# A minibinder against an exposed helical face of a Rotaria integrase domain

An oily protein surface is a difficult thing to recognize precisely. Nonpolar side chains gain from leaving water, but they have little directional preference, so a partner must match their shape while also satisfying any polar groups it covers. The target here, an integrase catalytic domain-containing protein from Rotaria, presented such a surface: a mostly helical face rich in leucine, isoleucine and phenylalanine, with polar residues among them. Everything said here about binding, structures and outcomes alike, comes from computed predictions and not from measurement.

Target sequence: MQLHIISQPWHTIGIDIMGAFPPTARQKHFLLVIADYFTRWVELFALRQTTATHIANILIDEIICRYGVPLHILSDNGLQFIAHLFNEICANLGINRKFTANYHPQTNMSERVNWTLKAQIAIYAERRPGLWDKKLQKLAFSIRTSVNDTTGETPAYLNLGHDPVIPLNLIIHQPLPDSTSNTPEY

Starting binder: SPEEDKLKSEIIEAAGVLGMLLLKLLRRLGDKDIPERVTKFFDSVGKYYGLEDNPEFKETRKKVMDAVAQ

In silico complex, binder last:
Amino acid sequence: MQLHIISQPWHTIGIDIMGAFPPTARQKHFLLVIADYFTRWVELFALRQTTATHIANILIDEIICRYGVPLHILSDNGLQFIAHLFNEICANLGINRKFTANYHPQTNMSERVNWTLKAQIAIYAERRPGLWDKKLQKLAFSIRTSVNDTTGETPAYLNLGHDPVIPLNLIIHQPLPDSTSNTPEY
Amino acid sequence: SPEEDKLKSEIIEAAGVLGMLLLKLLRRLGDKDIPERVTKFFDSVGKYYGLEDNPEFKETRKKVMDAVAQ
């Protein structure tokens, strides 16, 4: 199967649910992973529950509103009907031209993105069972700013057109609020 | 089966949310055929999943079509 057809950011996305993980203090048990096949950019959402309504709303509010309506949504587990329903919306809007199966091949690329991400997140959640949901944006940033072996570029470079400044010193040196007046000293 | 009924209910709920997405997108785009397009969406989903006569599906479809009319 030829892999020349994933040519633009946010045209083909994958969705997947991971978990159940040990719950966080905010009762998050699951992780929704949404990845762009071209850039390998990831969006991560901690979920309390995996209802179809909640996942569809995340796709609308956090993906479509930011990156546009994709041409194709792919899933390799229990989200296949959501992917199918979104693909019907795309067809209805007339944004899908006639596409063949070879435009969006089932390839090692999809599995490698999900497998690497799943491994990183699983290790992360295992080591931080109460807190992994609060650290998701830092984890996503780390993935987005690391060179992807398949593309040879960072997801951030491909999606944003530049590499963002790595804020490790900024995070470490961020002024914390003065805790003597606002933090309980029990 | 209970598992099959749960899956159908999840599909119906998702179709309701996504039908409302379709309505919102069509309105933002200034589409002139909104009732037709939303009807086609539910017709296609109903046929594909065998939900045409399902009461929950009919209720969900009606809620979205009522929103289309507003």

The 70-residue binder used two helices to meet this face. Its first helix ran from the target's Phe81, past Ala56 and Ile60, to Val69 and Leu93. Its second lay along the target's His84, Leu85, Glu88, Ile89 and Asn92. Each mutant was made from, and compared with, the best design up to that point, called the template. All changes were in the binder.

## The Phe81 end and the Leu93 end

Glu13→Arg, Val17→Ile and Tyr49→Met together made the binder less likely to bind, by the model. In the first helix, Glu13 had grazed the target's Thr53 and Val17 had rested on Ala56. In the second, Tyr49 had lain against Phe81 and His84 and hydrogen-bonded to the histidine. Methionine lacks both the ring and the hydroxyl, a plausible cost, but the mutant could not be placed reliably and the cause remained open.

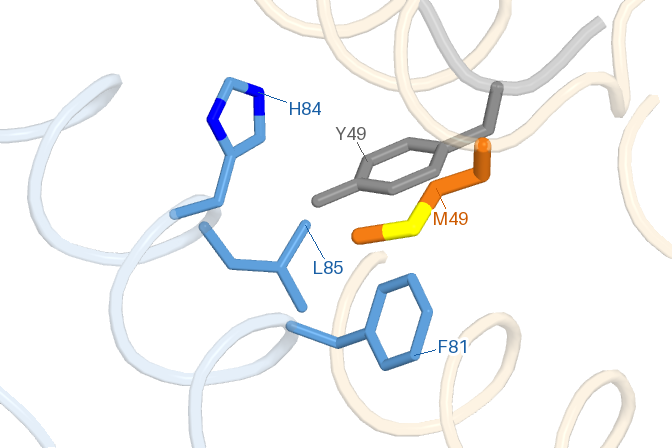
Tyr49→Met near Phe81, His84 and Leu85, with the old side chain gray, the new one orange and target residues blue. In every panel, a dashed line is a polar contact in that particular model; only those that persist from model to model count as bonds in the text.

The combination of Leu7→Gly, Leu22→Ala and Val45→Ala was computed to be unfavorable. Position 7 lost its hold on the target's Phe81, position 22 kept Ile89 but gave up Asn92 and Leu93, and position 45 only brushed Leu85. The binder's Phe41 picked up Leu85, but shortening these side chains probably left too much nonpolar surface uncovered.

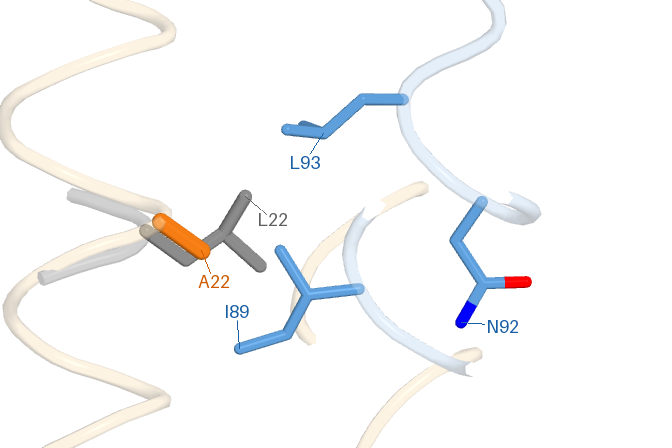
Leu22→Ala with the target's Ile89, Asn92 and Leu93.

Leu25→Glu with Leu26→Tyr, late in the first helix, was predicted to be severely damaging. The leucines had covered the target's Val69 and Leu93, respectively, and no dependable binding mode survived. A carboxylate beside valine would lose water without gaining a partner, though the bulky tyrosine may also have contributed.

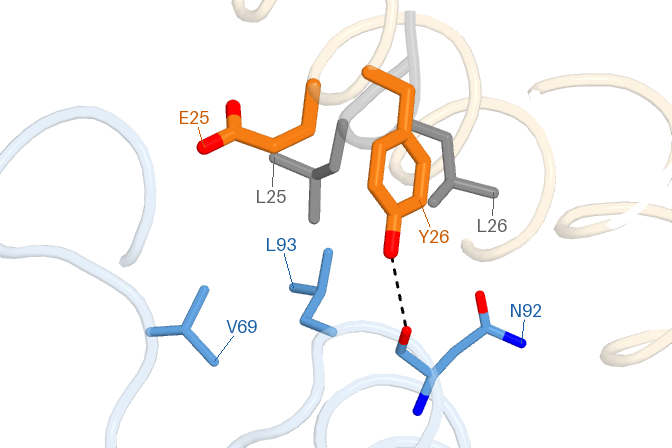
Leu26→Tyr and Leu25→Glu with the target's Val69, Asn92 and Leu93.

A mutant carrying Leu22→Tyr and Phe41→Asn was expected to be a much weaker binder. Leu22 and Phe41 had converged on the target's Ile89 from different helices, with Phe41 also lying against Glu88. The model found no convincing complex, perhaps because both sides of that nonpolar clasp had been disturbed.

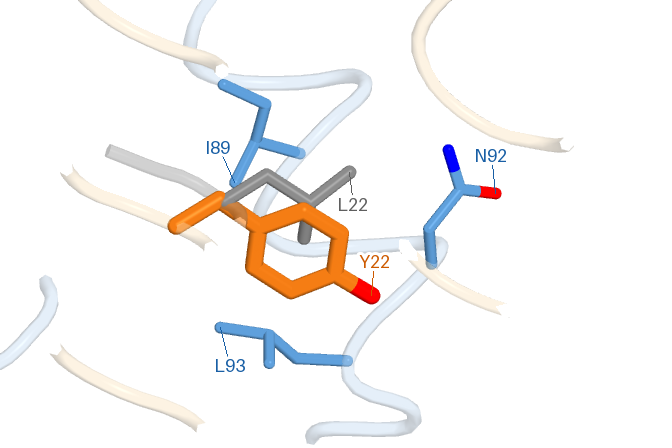
Leu22→Tyr with the target's Ile89, Asn92 and Leu93.

Leu26→Ala with Pro35→Glu was predicted to be advantageous, and this mutant became the template. Alanine barely reached the target's Leu93, which the leucine had covered, and position 35 had no persistent contact before or after. The contacts therefore did not explain the gain. Replacing proline may have steadied the second helix, but that is conjecture.

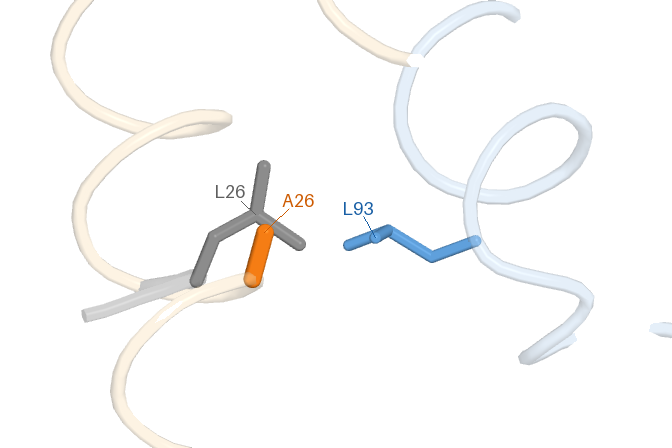
Leu26→Ala beside the target's Leu93.

## Along the first helix

With Ile11→Tyr and Tyr49→Ser, the binder was far less likely to bind, by the model. Both original residues had leaned on the target's Phe81, and Tyr49 had also bonded to His84. Serine keeps a hydroxyl but has neither the reach nor the flat surface of tyrosine, while a ring at 11 might crowd Phe81. The predicted complex was too uncertain to distinguish these ideas.

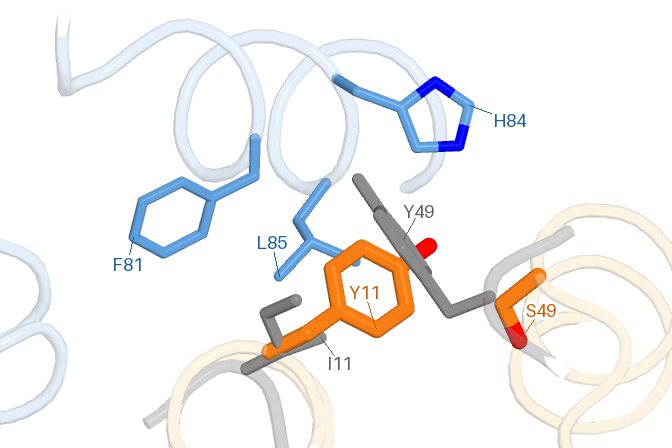
Ile11→Tyr and Tyr49→Ser with the target's Phe81, His84 and Leu85.

The pair Val17→Trp and Tyr48→Thr was computed to be strongly unfavorable. Val17 had fitted against the target's small Thr53 and Ala56, and Tyr48, in the second helix, against His84. No trustworthy placement emerged. An indole may be too large where the helices approach so closely, and threonine would cover little of the histidine.

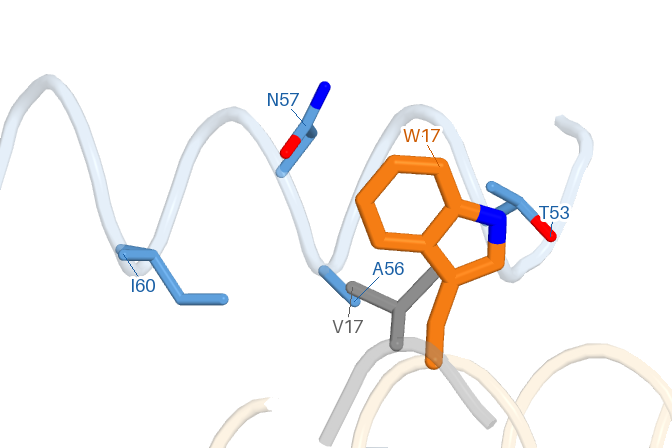
Val17→Trp with the target's Thr53, Ala56, Asn57 and Ile60.

Leu21→Ile and Leu22→Glu were together predicted to be highly damaging, and left no well-defined complex. Leu21 had met the target's Ile60 and Phe86, and Leu22 had met Ile89 and Leu93. Charge in such oily surroundings was the obvious suspect, although isoleucine, branching nearer the backbone, also has a different shape from leucine.

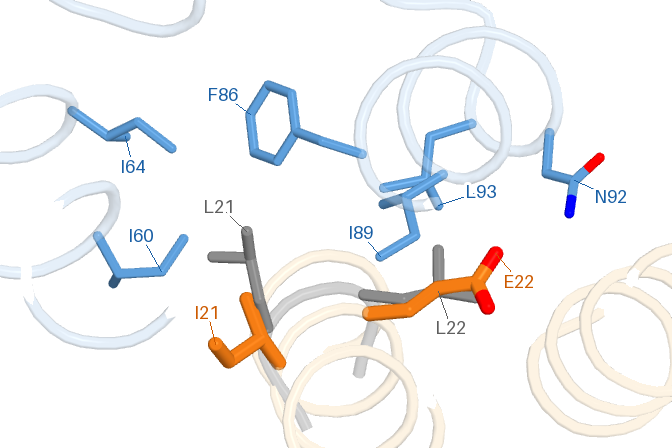
Leu22→Glu and Leu21→Ile with the target's Ile60, Phe86, Ile89 and Leu93.

Glu13→Lys with Leu29→Gln gave what was expected to be a stronger binder, and both changes were carried forward. Lys13 settled against the target's Thr53, which glutamate had only grazed. Gln29, at the end of the helix, traded leucine's contact with Leu93 for a light touch on Leu93 and Ile95. Meanwhile the binder's Glu10 came to rest on Ala52 and hydrogen-bonded to its backbone. Better seating of the early part of the helix may account for the gain.

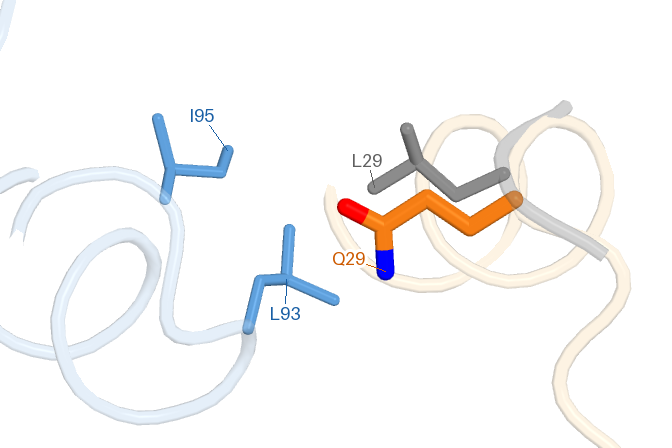
Leu29→Gln with the target's Leu93 and Ile95.

Val17→Met with Asp31→Glu was computed to be very unfavorable. Methionine retained the target's Thr53 and Ala56 and added Asn57, while loop position 31 still only skimmed Leu93. The binder's Ala14, however, lost contact with Phe81. The longer side chain at 17 may have propped the helix away from the surface.

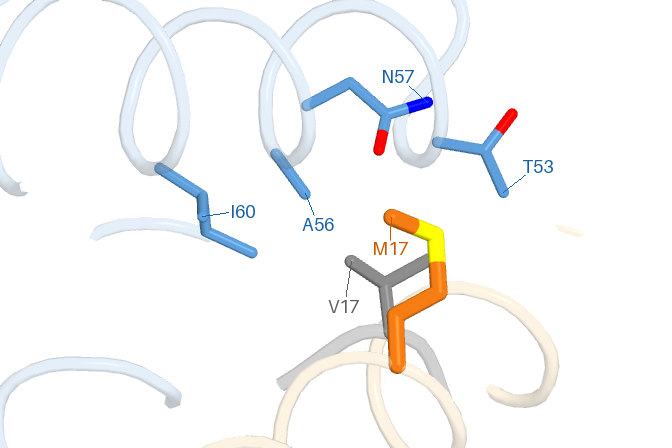
Val17→Met with the target's Thr53, Ala56, Asn57 and Ile60.

## The Phe86 hollow and the His84–Glu88 rim

The changes Leu18→Phe, Ser44→Tyr and Met65→Gln made the binder more likely to bind, by the model, and all entered the template. Leu18, midway along the first helix, had touched the target's Ala56 and Leu85. Phenylalanine kept these and extended to Leu59, Ile82, Phe86 and Ile89, although the binder's Ala15 lost Leu85. On the second helix, Ser44 had bonded only to Glu88, whereas tyrosine lay against both His84 and Glu88 and hydrogen-bonded to each. Position 65, in the third helix, made no lasting contact. A fuller hollow and a better-covered rim were both reasonable explanations.

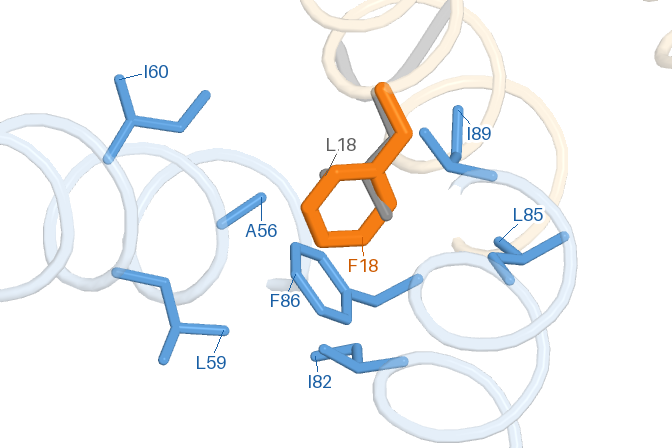
Leu18→Phe with the target's Ala56, Leu59, Ile82, Leu85, Phe86 and Ile89.

Glu10→Lys with Tyr44→Asn was expected to give a far weaker binder. Lysine lost the backbone bond to the target's Ala52 and merely brushed Phe81, consistent with its inability to accept a hydrogen bond as a carboxylate does. Asn44 held Glu88 but not His84. The binder's Leu21 also shifted from Phe86 to Ile89 and Leu25 left Val69, suggesting that the whole helix had moved.

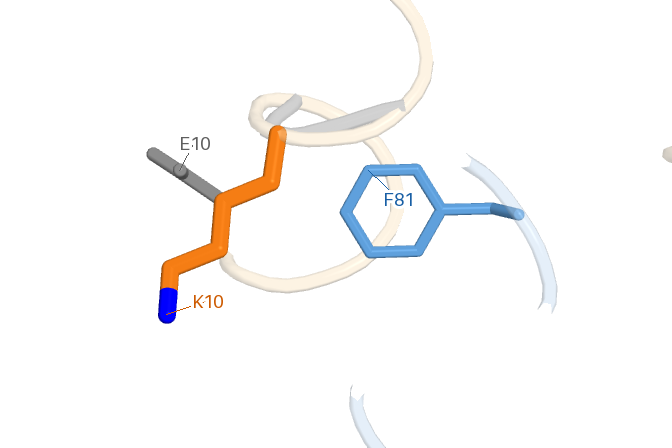
Glu10→Lys near the target's Phe81, with the old binder laid onto the new pose.

Phe18→Ile, Leu21→Val and Tyr44→His were jointly predicted to be badly damaging. Ile18 fell short of the target's Leu59 and Ile82, and Val21 kept Ile60 but exchanged Phe86 for Ile89. His44 bonded to His84 and touched Glu88 without bonding to it. The binder's Val17 lost Ala56, and new contacts from Glu10 to Thr51 and Ala15 to Leu85 apparently did not compensate for the shallower fit.

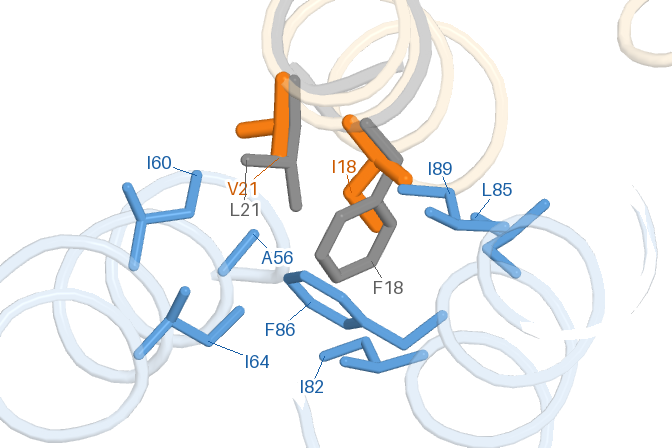
Phe18→Ile and Leu21→Val with the target's Ala56, Ile60, Ile82, Leu85, Phe86 and Ile89.

Combining Phe18→Tyr with Tyr44→Val left the binder much less likely to bind, by the model. Tyr18 kept the ring's neighbors except the target's Leu59, and the binder's Ala15 regained Leu85, but the added hydroxyl had no evident partner in the hollow. Val44 touched Glu88 alone and could offer no side-chain hydrogen bond. Either mismatch could have been costly.

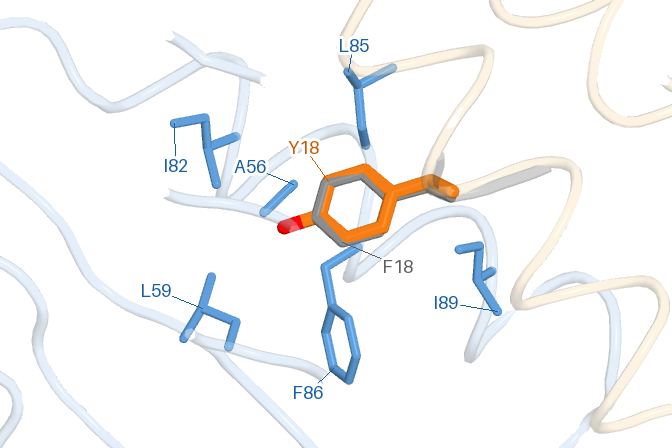
Phe18→Tyr with the target's Ala56, Leu59, Ile82, Leu85, Phe86 and Ile89.

## Around Ile89

Gly19→Trp with Leu21→Trp was computed to be heavily unfavorable. Where glycine had scarcely met the target's Ile89, Trp19 covered Ile89 and Leu93, and Trp21 kept Ile60 while swapping Phe86 for Ile64. The binder's Ala15 gained Leu85, but Leu22 lost Asn92 and Leu93, and Leu25 lost Val69. The indoles seem to have wedged the end of the helix off the target.

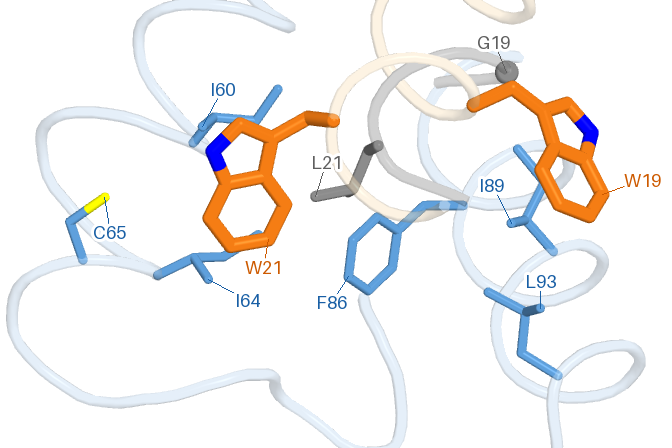
Leu21→Trp and Gly19→Trp with the target's Ile60, Ile64, Phe86, Ile89 and Leu93.

Leu25→Phe with Phe41→Leu was expected to weaken binding greatly. Leu25 had bridged the target's Val69 and Leu93, and Phe41 had spanned Glu88 and Ile89. Both replacements were hydrophobic, yet the model could not settle on a complex, which suggested that shape mattered at one or both positions.

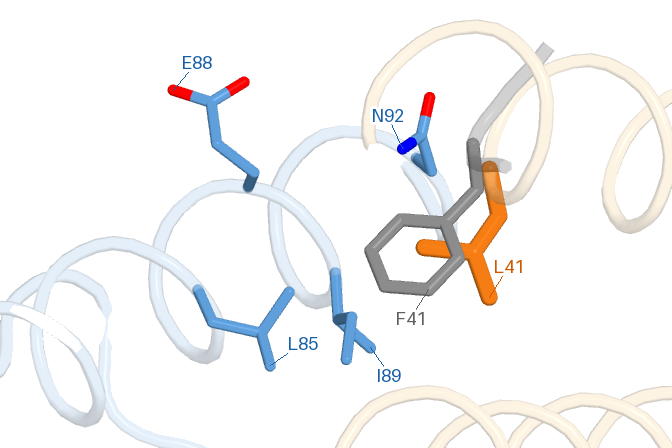
Phe41→Leu with the target's Leu85, Glu88, Ile89 and Asn92.

The set of Ile11→Phe, Phe18→Val and Phe41→Ser was predicted to be profoundly damaging, with no credible docking. It enlarged the side chain facing the target's Phe81 and removed the rings that had filled the hollow and covered Glu88 and Ile89. The loss of so much nonpolar surface was a likely cause.

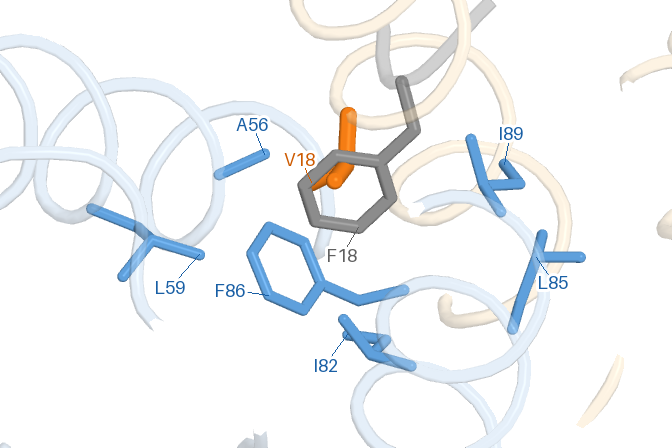
Phe18→Val with the target's Ala56, Leu59, Ile82, Leu85, Phe86 and Ile89.

Phe18→Leu with Gln29→Arg was predicted to be tolerated, leaving the outlook about the same and the template unchanged. Leu18 retreated to the target's Ala56 and Leu85, and the binder's Tyr49 lost Phe81. Arg29, however, lay against Leu93 and hydrogen-bonded to its backbone, where glutamine had made only glancing contact. The arginine may have offset the smaller side chain, or the ring at 18 may have mattered less than its reach implied.

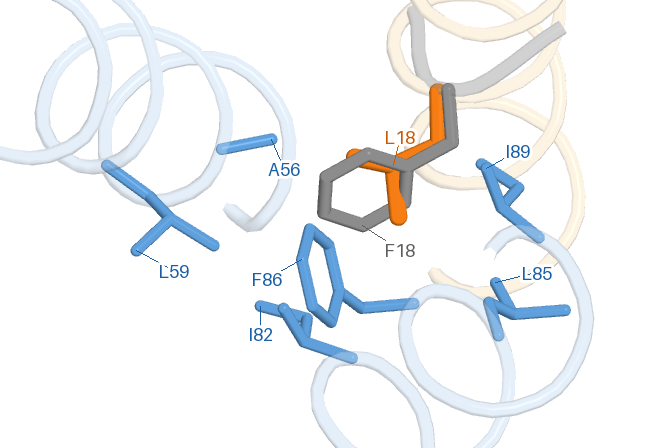
Phe18→Leu with the target's Ala56, Leu59, Ile82, Leu85, Phe86 and Ile89.

## What this surface asks of a binder

The best design overall carried Glu13→Lys, Leu18→Phe, Leu26→Ala, Leu29→Gln, Pro35→Glu, Ser44→Tyr and Met65→Gln. It was expected to be a much stronger binder than the starting design, and its interface was modelled with confidence.

Final binder: SPEEDKLKSEIIKAAGVFGMLLLKLARRQGDKDIEERVTKFFDYVGKYYGLEDNPEFKETRKKVQDAVAQ

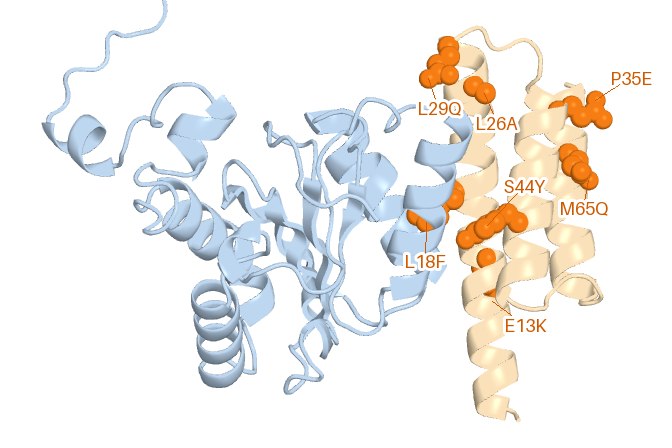
The whole final complex, with the target pale blue, the binder pale orange and side chains that differ from the start as orange spheres.

Because changes always came in groups, the preferences at single positions are inferences. The predictions favored a closely fitted nonpolar stripe on the binder's first helix: Leu7, Ile11 and Ala14 around the target's Phe81, a compact Val17 against Ala56, phenylalanine or leucine at 18, and leucines at 21, 22 and 25 over Ile60, Phe86, Ile89, Leu93 and Val69. On the second helix, they favored Phe41 over Ile89, Val45 over Leu85, and tyrosines at 44, 48 and 49 around His84.

At the margins, the predictions favored polar side chains with a partner in reach: the binder's Glu10 at the backbone of the target's Ala52, Arg37 at that of Asn92, and Tyr44 spanning His84 and Glu88. Large hydrophobic residues appeared dispensable at 26 and 29. The predictions argued against charge at 22 or 25, extra bulk at 17, 19 or 21, β-branched residues at 18 or 21, and the loss of the rings at 41, 44 or 49. More contact from one side chain was of little use when its neighbors lost their hold.